Designing a minibinder against RimP

The starting design is a helical minibinder of 93 residues, set against ribosome maturation factor RimP from a Spirochaetales bacterium. Every structure and every verdict on binding here comes from computation rather than measurement.

Target sequence: MKNSIVNEKIYVETARLLEPLGYKVVDVRTSDHGQSVDIMVIIMVGDREVTVDDCAKAHRMLYPHFSVNEANRDISLEVSTPGIQRSLRDIHEFSLFASKRCRVYDSESGAWIEGFIGDSDGTNVHLHQAKFDDMAEIHETYIIPYERIHKAKLAYAWEDIS

Starting design: EIKLKEFYDSLLASGLGTQEIMFELYKKYGPKNPELRKVIQNYFEKVDEEWDRTVDLDDEESYDKYDEFVAKEEEKALEKMKVIVEKDAEANQ

Structure prediction before any mutation:
Amino acid sequence: MKNSIVNEKIYVETARLLEPLGYKVVDVRTSDHGQSVDIMVIIMVGDREVTVDDCAKAHRMLYPHFSVNEANRDISLEVSTPGIQRSLRDIHEFSLFASKRCRVYDSESGAWIEGFIGDSDGTNVHLHQAKFDDMAEIHETYIIPYERIHKAKLAYAWEDIS
Amino acid sequence: EIKLKEFYDSLLASGLGTQEIMFELYKKYGPKNPELRKVIQNYFEKVDEEWDRTVDLDDEESYDKYDEFVAKEEEKALEKMKVIVEKDAEANQ
């Protein structure tokens, strides 16, 4: 998995602006179309679900800032939630989604693993109650280096649906 | 006792994403409405399988293609759910 975006200027500025509202920034993406810029910001809040009102508050805080920074261009700003099956793109997201269920592909073992995100650092993430697709055994804790994670997503438990 | 259509409409008004709406709807009405349960189960199974097959961390295009697939499947599922919800409302009027 690739390096964190947390040192990028747009991310740092966005996170700083949203911090007083209690929002954390999951991702910030821009698409440059010459005369216009599309900006997508994904937020989360504490241990509760993000609402439309949260997204509206964040949008109201961010839009003036981005408008000033892009004074000669039209701005399209969207603020949204991560979703329940977000594809994880960056190392910092494992810290943000601690305690959430995820599904990962380990490139060294060629194995599919589901577990709960525990402790993580700049090198490894801990997966609790880790289950390999081809095995019945459940590992209380499985430690995986980010370099071995080829892809990952937030997952739901089928039992929670049924 | 809240009815299926009333609950569905409240979820739509809540600002939840489509997958979240399906998850909540499945939890409350899945046991009571097999047709609704099946539509939602089929949707999640399709998108889970597609993610495993196609998404590649080193290929940004694979993420976009997956998102397009999900959006198309969501549209199909929403159409089917709307029909089911309306039939339930008519049957209980």
């Amino acid at each position: 998995m690739k390096n964190s975006i947390v040192n990028e200027k747009i991310y740092v500025e966005t996170a700083r602006l949203l911090e007083p509202l209690g929002y954390k920034v999951v991702d910030v993406r821009t698409s440059d179309h010459g005369q216009s810029v599309d900006i997508m910001v994904i937020i989360m809040v504490g241990d509760r679900e993000v609402t439309v009102d949260d997204c509206a508050k964040a949008h109201r805080m961010l839009y003036p800032h981005f408008s000033v920074n892009e004074a000669n261009r039209d701005i399209s700003l969207e603020v949204s939630t991560p979703g329940i099956q977000r594809s994880l793109r960056d190392i910092h997201e494992f810290s943000l989604f601690a305690s959430k269920r995820c599904r990962v592909y380990d490139s060294e073992s060629g194995a599919w693993i589901e577990g709960f995100i525990g402790d993580s650092d700049g090198t490894n993430v801990h997966l609790h109650q880790a289950k390999f697709d081809d095995m019945a055994e459940i590992h209380e804790t499985y430690i995986i280096p980010y370099e071995r994670i080829h892809k990952a997503k937030l997952a739901y438990a089928w039992e929670d649906i049924s | 006792e809240i009815k299926l259509k009333e609950f569905y409409d409240s979820l739509l008004a809540s600002g939840l994403g489509t997958q979240e709406i399906m998850f909540e709807l499945y939890k409350k009405y899945g046991p009571k409405n097999p047709e609704l349960r099946k539509v939602i189960q089929n949707y999640f199974e399709k998108v889970d399988e597609e993610w495993d097959r196609t998404v590649d961390l080193d290929d940004e295009e694979s993420y976009d293609k997956y998102d397009e697939f999900v959006a198309k499947e969501e549209e199909k599922a929403l159409e089917k759910m709307k029909v089911i919800v309306e039939k339930d409302a008519e049957a209980n009027q």

The binder's third helix lays F44, D48, W51 and D52 across the target's Q85, R103 and K151 to K153. Its second helix reaches the target's I84 and I161, and its fourth meets the target's R89. Each step mutates the incumbent, the best binder so far.

Does L57->G favour or disfavour binding? Prediction: it favours binding. In the loop after the third helix, leucine rests against the target's H150, whereas glycine makes a backbone hydrogen bond to it. Glycine's flexibility may let the loop settle into that bond. This variant becomes the incumbent.

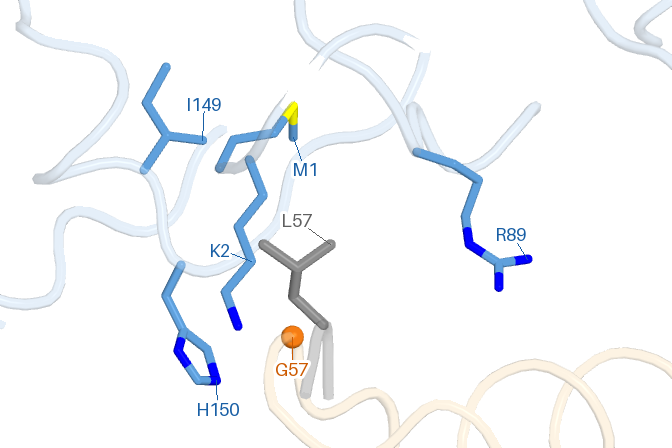
L57->G near the target's H150, with the old side chain gray, the new one orange and target residues blue. The close-ups each come from a single predicted structure, whose polar contacts are dashed; the discussion ignores those that don't recur across predictions.

Is D48->S an upgrade? Prediction: no, more of a sidegrade. Aspartate forms a salt bridge with the target's K153 and hydrogen bonds to its Q85 and Y156. Serine lets go of Y156 but hydrogen bonds to the other two, so a small polar group seems sufficient. The incumbent stays.

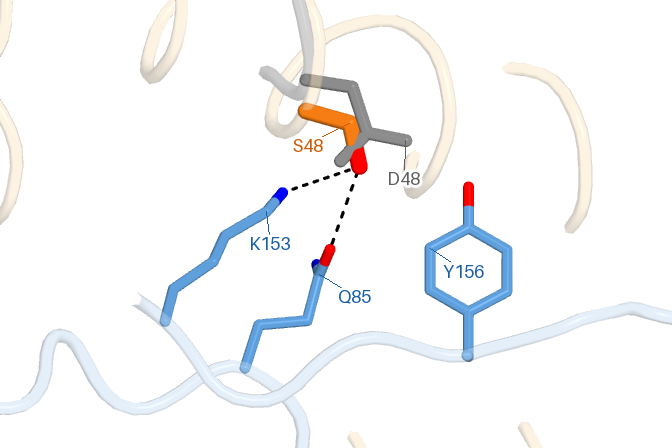
D48->S with the target's Q85, K153 and Y156.

Do K27->F, F44->T, W51->D and Y63->S together loosen the binder's hold? Prediction: yes, greatly, and no reliable pose emerges. Three aromatics go at once: F44 from the target's patch of I84, Y156 and W158, W51 from its K151 to K153 strand, and Y63 from its S87 and R89. K27 had touched the target's I161. Lost packing is a likely cause, though no one mutation can be blamed.

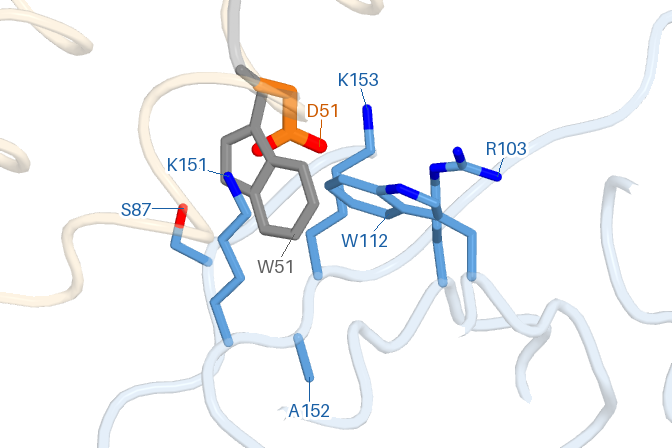
W51->D, laid onto the earlier pose, with the target's S87 and K151 to K153.

What does Y26->F do for binding? Prediction: it neither helps nor harms. Both rings lie against the target's W158 and I161, suggesting that this second-helix position has little use for the hydroxyl. The incumbent is unchanged.

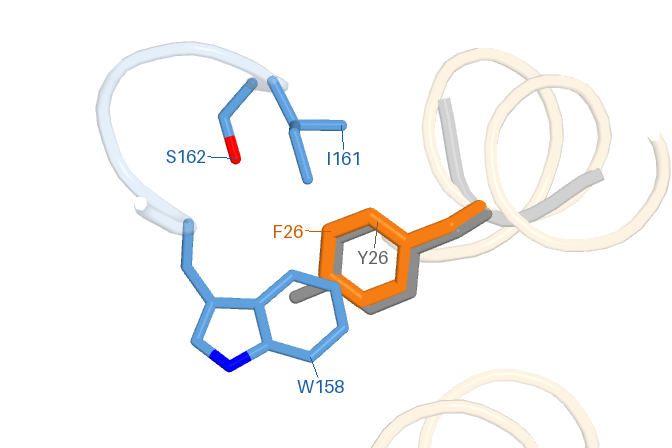
Y26->F beside the target's W158, I161 and S162.

Is W51->K an upgrade? Prediction: no, a large downgrade, leaving no dependable pose. Tryptophan hydrogen bonds to the target's S87 and covers its R103, K151, A152 and K153. Lysine probably cannot replace that broad surface, and it brings positive charge to an already positive patch.

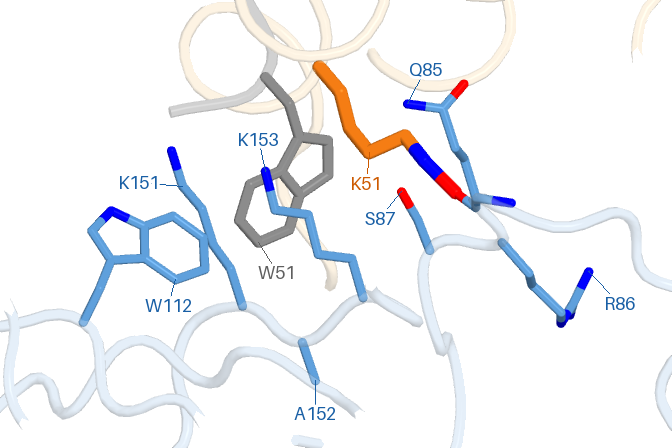
W51->K with the target's S87, W112 and K151 to K153.

Do G15->K, L16->K, V55->A and D58->E reduce the hold? Prediction: yes, sharply. Among these loop residues, K15 meets the target's V52, K16 pairs with its E49, and E58 leans on its H150. But A55 loses valine's packing and backbone bond to the target's K151, and the binder's D52 and D56 lose their bonds to that strand too. Those losses may outweigh the new salt bridge.

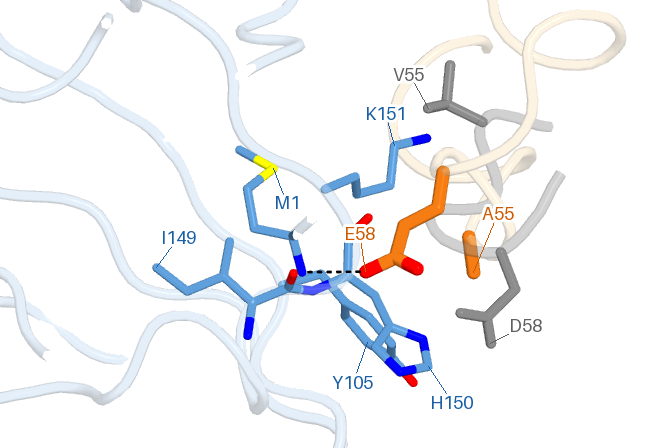
V55->A and D58->E near the target's H150 and K151, with the old binder laid onto the new pose.

How do F23->Q, K27->V, F44->Y and D58->S affect binding? Prediction: they disfavour it. Y44 keeps phenylalanine's partners, and S58, like aspartate, only grazes the target's H150. On the second helix, Q23 gives up the target's W158 and I161, and V27 also leaves I161. Uncovering that hydrophobic patch is a plausible cost.

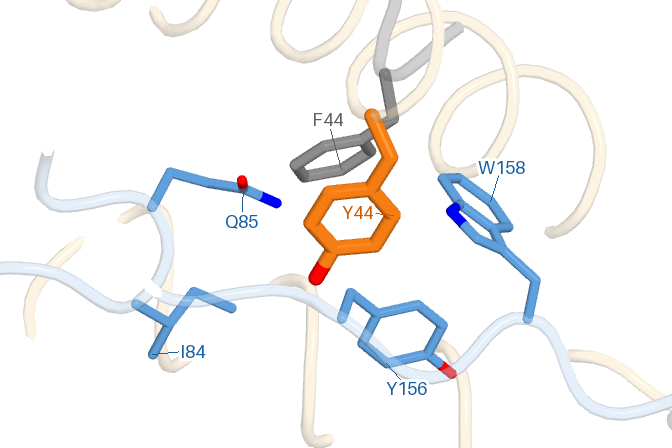
F44->Y among the target's I84, Q85, Y156 and W158.

Is the combination of Q19->M, E20->Y, K27->E and D48->E an upgrade? Prediction: no, a downgrade. M19 loses glutamine's hydrogen bond to the target's Q85, Y20 adds contact with its E49, and E27 leaves its I161. E48 forms salt bridges with the target's R103 and K153 but drops the bonds to Q85 and Y156. Extra charge pairing apparently does not cover the losses.

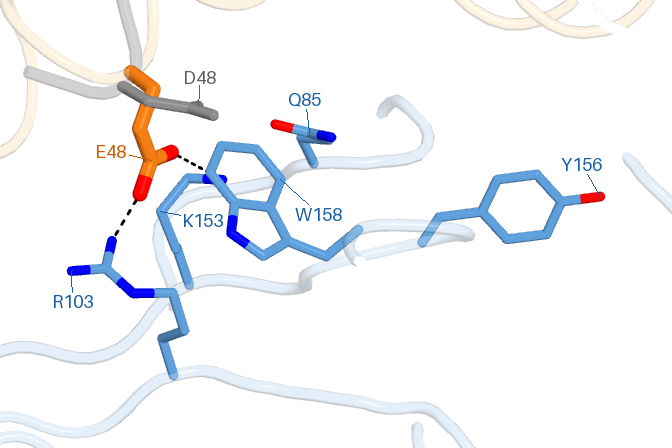
D48->E with the target's Q85, R103, K153 and Y156.

Do Q19->H, F23->P, D52->V and V55->I weaken the grip? Prediction: yes, by a wide margin. H19 bonds to the target's T81 instead of Q85, and I55 adds contact with its S87. The binder's V52 cannot keep the salt bridge to the target's R103. P23 retains only the target's I84 of its former partners, and proline may also distort the second helix.

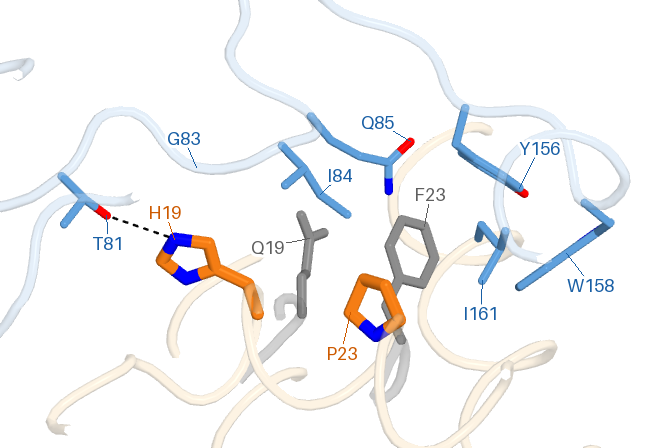
F23->P and Q19->H near the target's T81, I84 and Q85.

Does D48->F help or hinder binding? Prediction: it hinders it. The ring touches the target's K153 but makes none of aspartate's polar bonds, and the binder's nearby D52 loses its salt bridge to the target's R103. Since serine is tolerated, the trouble is probably bulk and lost hydrogen bonding more than lost charge.

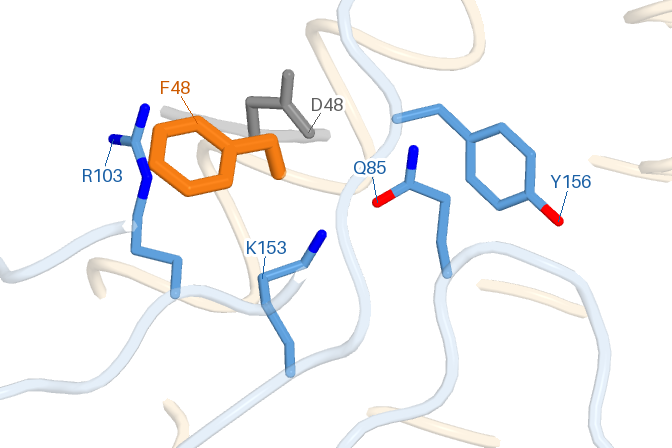
D48->F with the target's Q85, R103, K153 and Y156.

Do G17->P, F23->M, W51->F and K65->R amount to an upgrade? Prediction: no, a downgrade. P17 gains contact with the target's T81, M23 keeps phenylalanine's partners, and position 65 stays off the interface. F51 still covers the target's K151 to K153 but cannot hydrogen bond to its S87. That lost bond or a stiffer loop at 17 could be responsible.

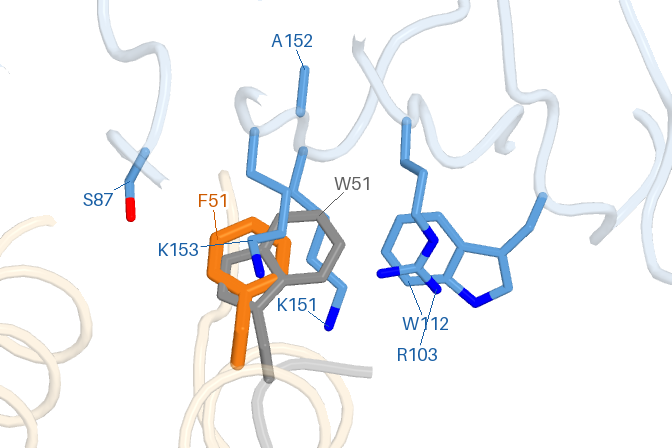
W51->F with the target's S87, W112 and K151 to K153.

Do E20->N, F23->M, E45->D and D48->S reduce the hold? Prediction: no, the hold becomes firmer. N20 keeps contact with the target's I84 and adds a hydrogen bond to its T81, which the binder's G15 and G17 backbones now also engage. M23 lies against the target's W158, I161 and S162. S48 bonds to the target's K153, while D45 takes over the bond to its Y156.

The new bonds around the target's T81 may explain the gain, but no mutation earns sole credit. All four pass into the new incumbent.

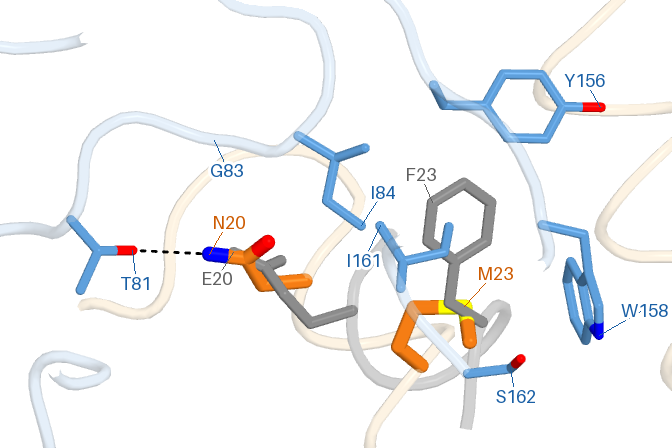
F23->M and E20->N with the target's T81, I84, W158 and I161.

Does N20->G favour or disfavour binding? Prediction: it strongly disfavours it. Glycine loses asparagine's contacts with the target's T81 and I84, the pose shifts, and the binder's G15 and G17 release T81 as well. The asparagine appears to steady the adjoining loop, though glycine may also weaken the helix.

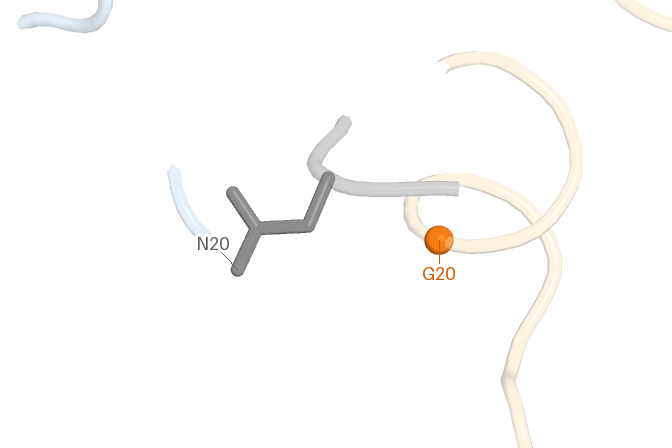
N20->G, with the old binder laid onto the new pose and no target residue near enough to draw.

Is the set G15->S, K27->R, D52->T and D56->T an upgrade? Prediction: no, a steep downgrade. S15 loses the backbone bond to the target's T81, T52 the links to its R103 and K151, and T56 the bond to its H150. R27 merely brushes the target's I161. The pose shifts, perhaps because several separate attachments fail together.

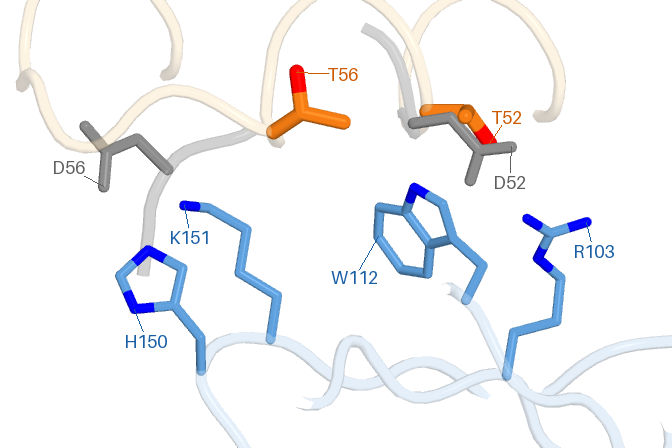
D52->T and D56->T with the target's R103, W112, H150 and K151.

Does D52->Y loosen the hold? Prediction: yes, severely. Tyrosine keeps contact with the target's W112 and K151 and touches its K153, but trades the R103 salt bridge for a hydrogen bond. The pose moves and the binder's G15 and G17 lose the target's T81. Both the missing charge and the bulky ring may contribute.

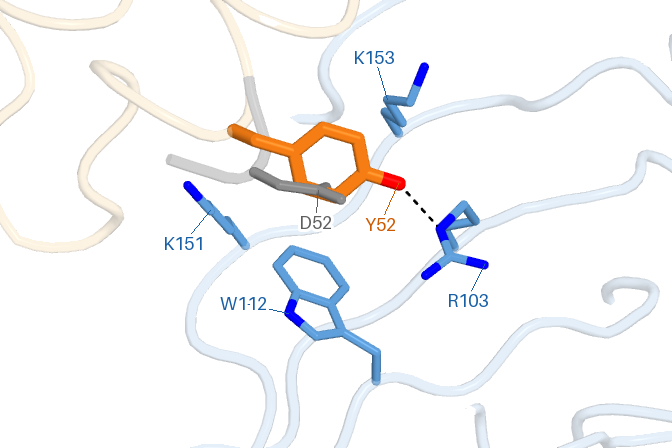
D52->Y with the target's R103, W112, K151 and K153.

The best design overall carries L57->G, E20->N, F23->M, E45->D and D48->S. It is predicted to bind far better than the start, with a confidently modelled interface.

Final design: EIKLKEFYDSLLASGLGTQNIMMELYKKYGPKNPELRKVIQNYFDKVSEEWDRTVDGDDEESYDKYDEFVAKEEEKALEKMKVIVEKDAEANQ

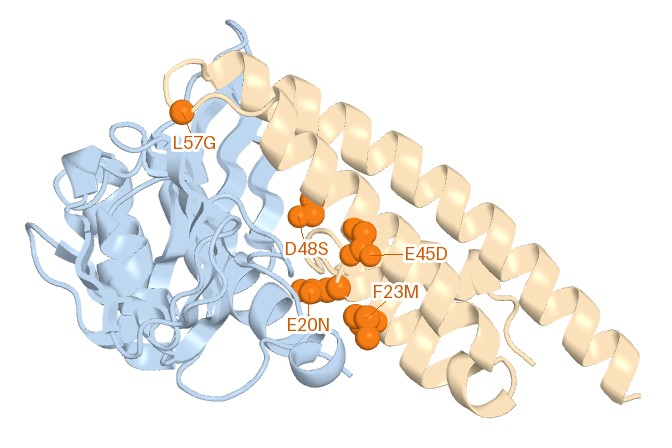
The final complex, with the target pale blue, the binder pale orange and side chains that differ from the start as orange spheres.

So what does this target want? The predictions favour tryptophan at binder position 51, covering the target's K151 to K153 strand and bonding to its S87, with aspartate at 52 to pair with its R103. They favour a small polar residue at 48, glycine at 57 for a backbone bond to the target's H150, and asparagine at 20 beside its T81.

Less certainly, because the evidence comes from combined mutations, they favour hydrophobic side chains at 23 and 44 facing the target's patch around W158 and I161, aspartate at 45 for its Y156, and keeping the binder's G15, G17, V55 and D56. Either tyrosine or phenylalanine serves at 26. The predictions argue against lysine at 51, bulky rings at 48 or 52, glycine at 20, and adding contacts at the expense of the backbone bonds to the target's T81 and K151.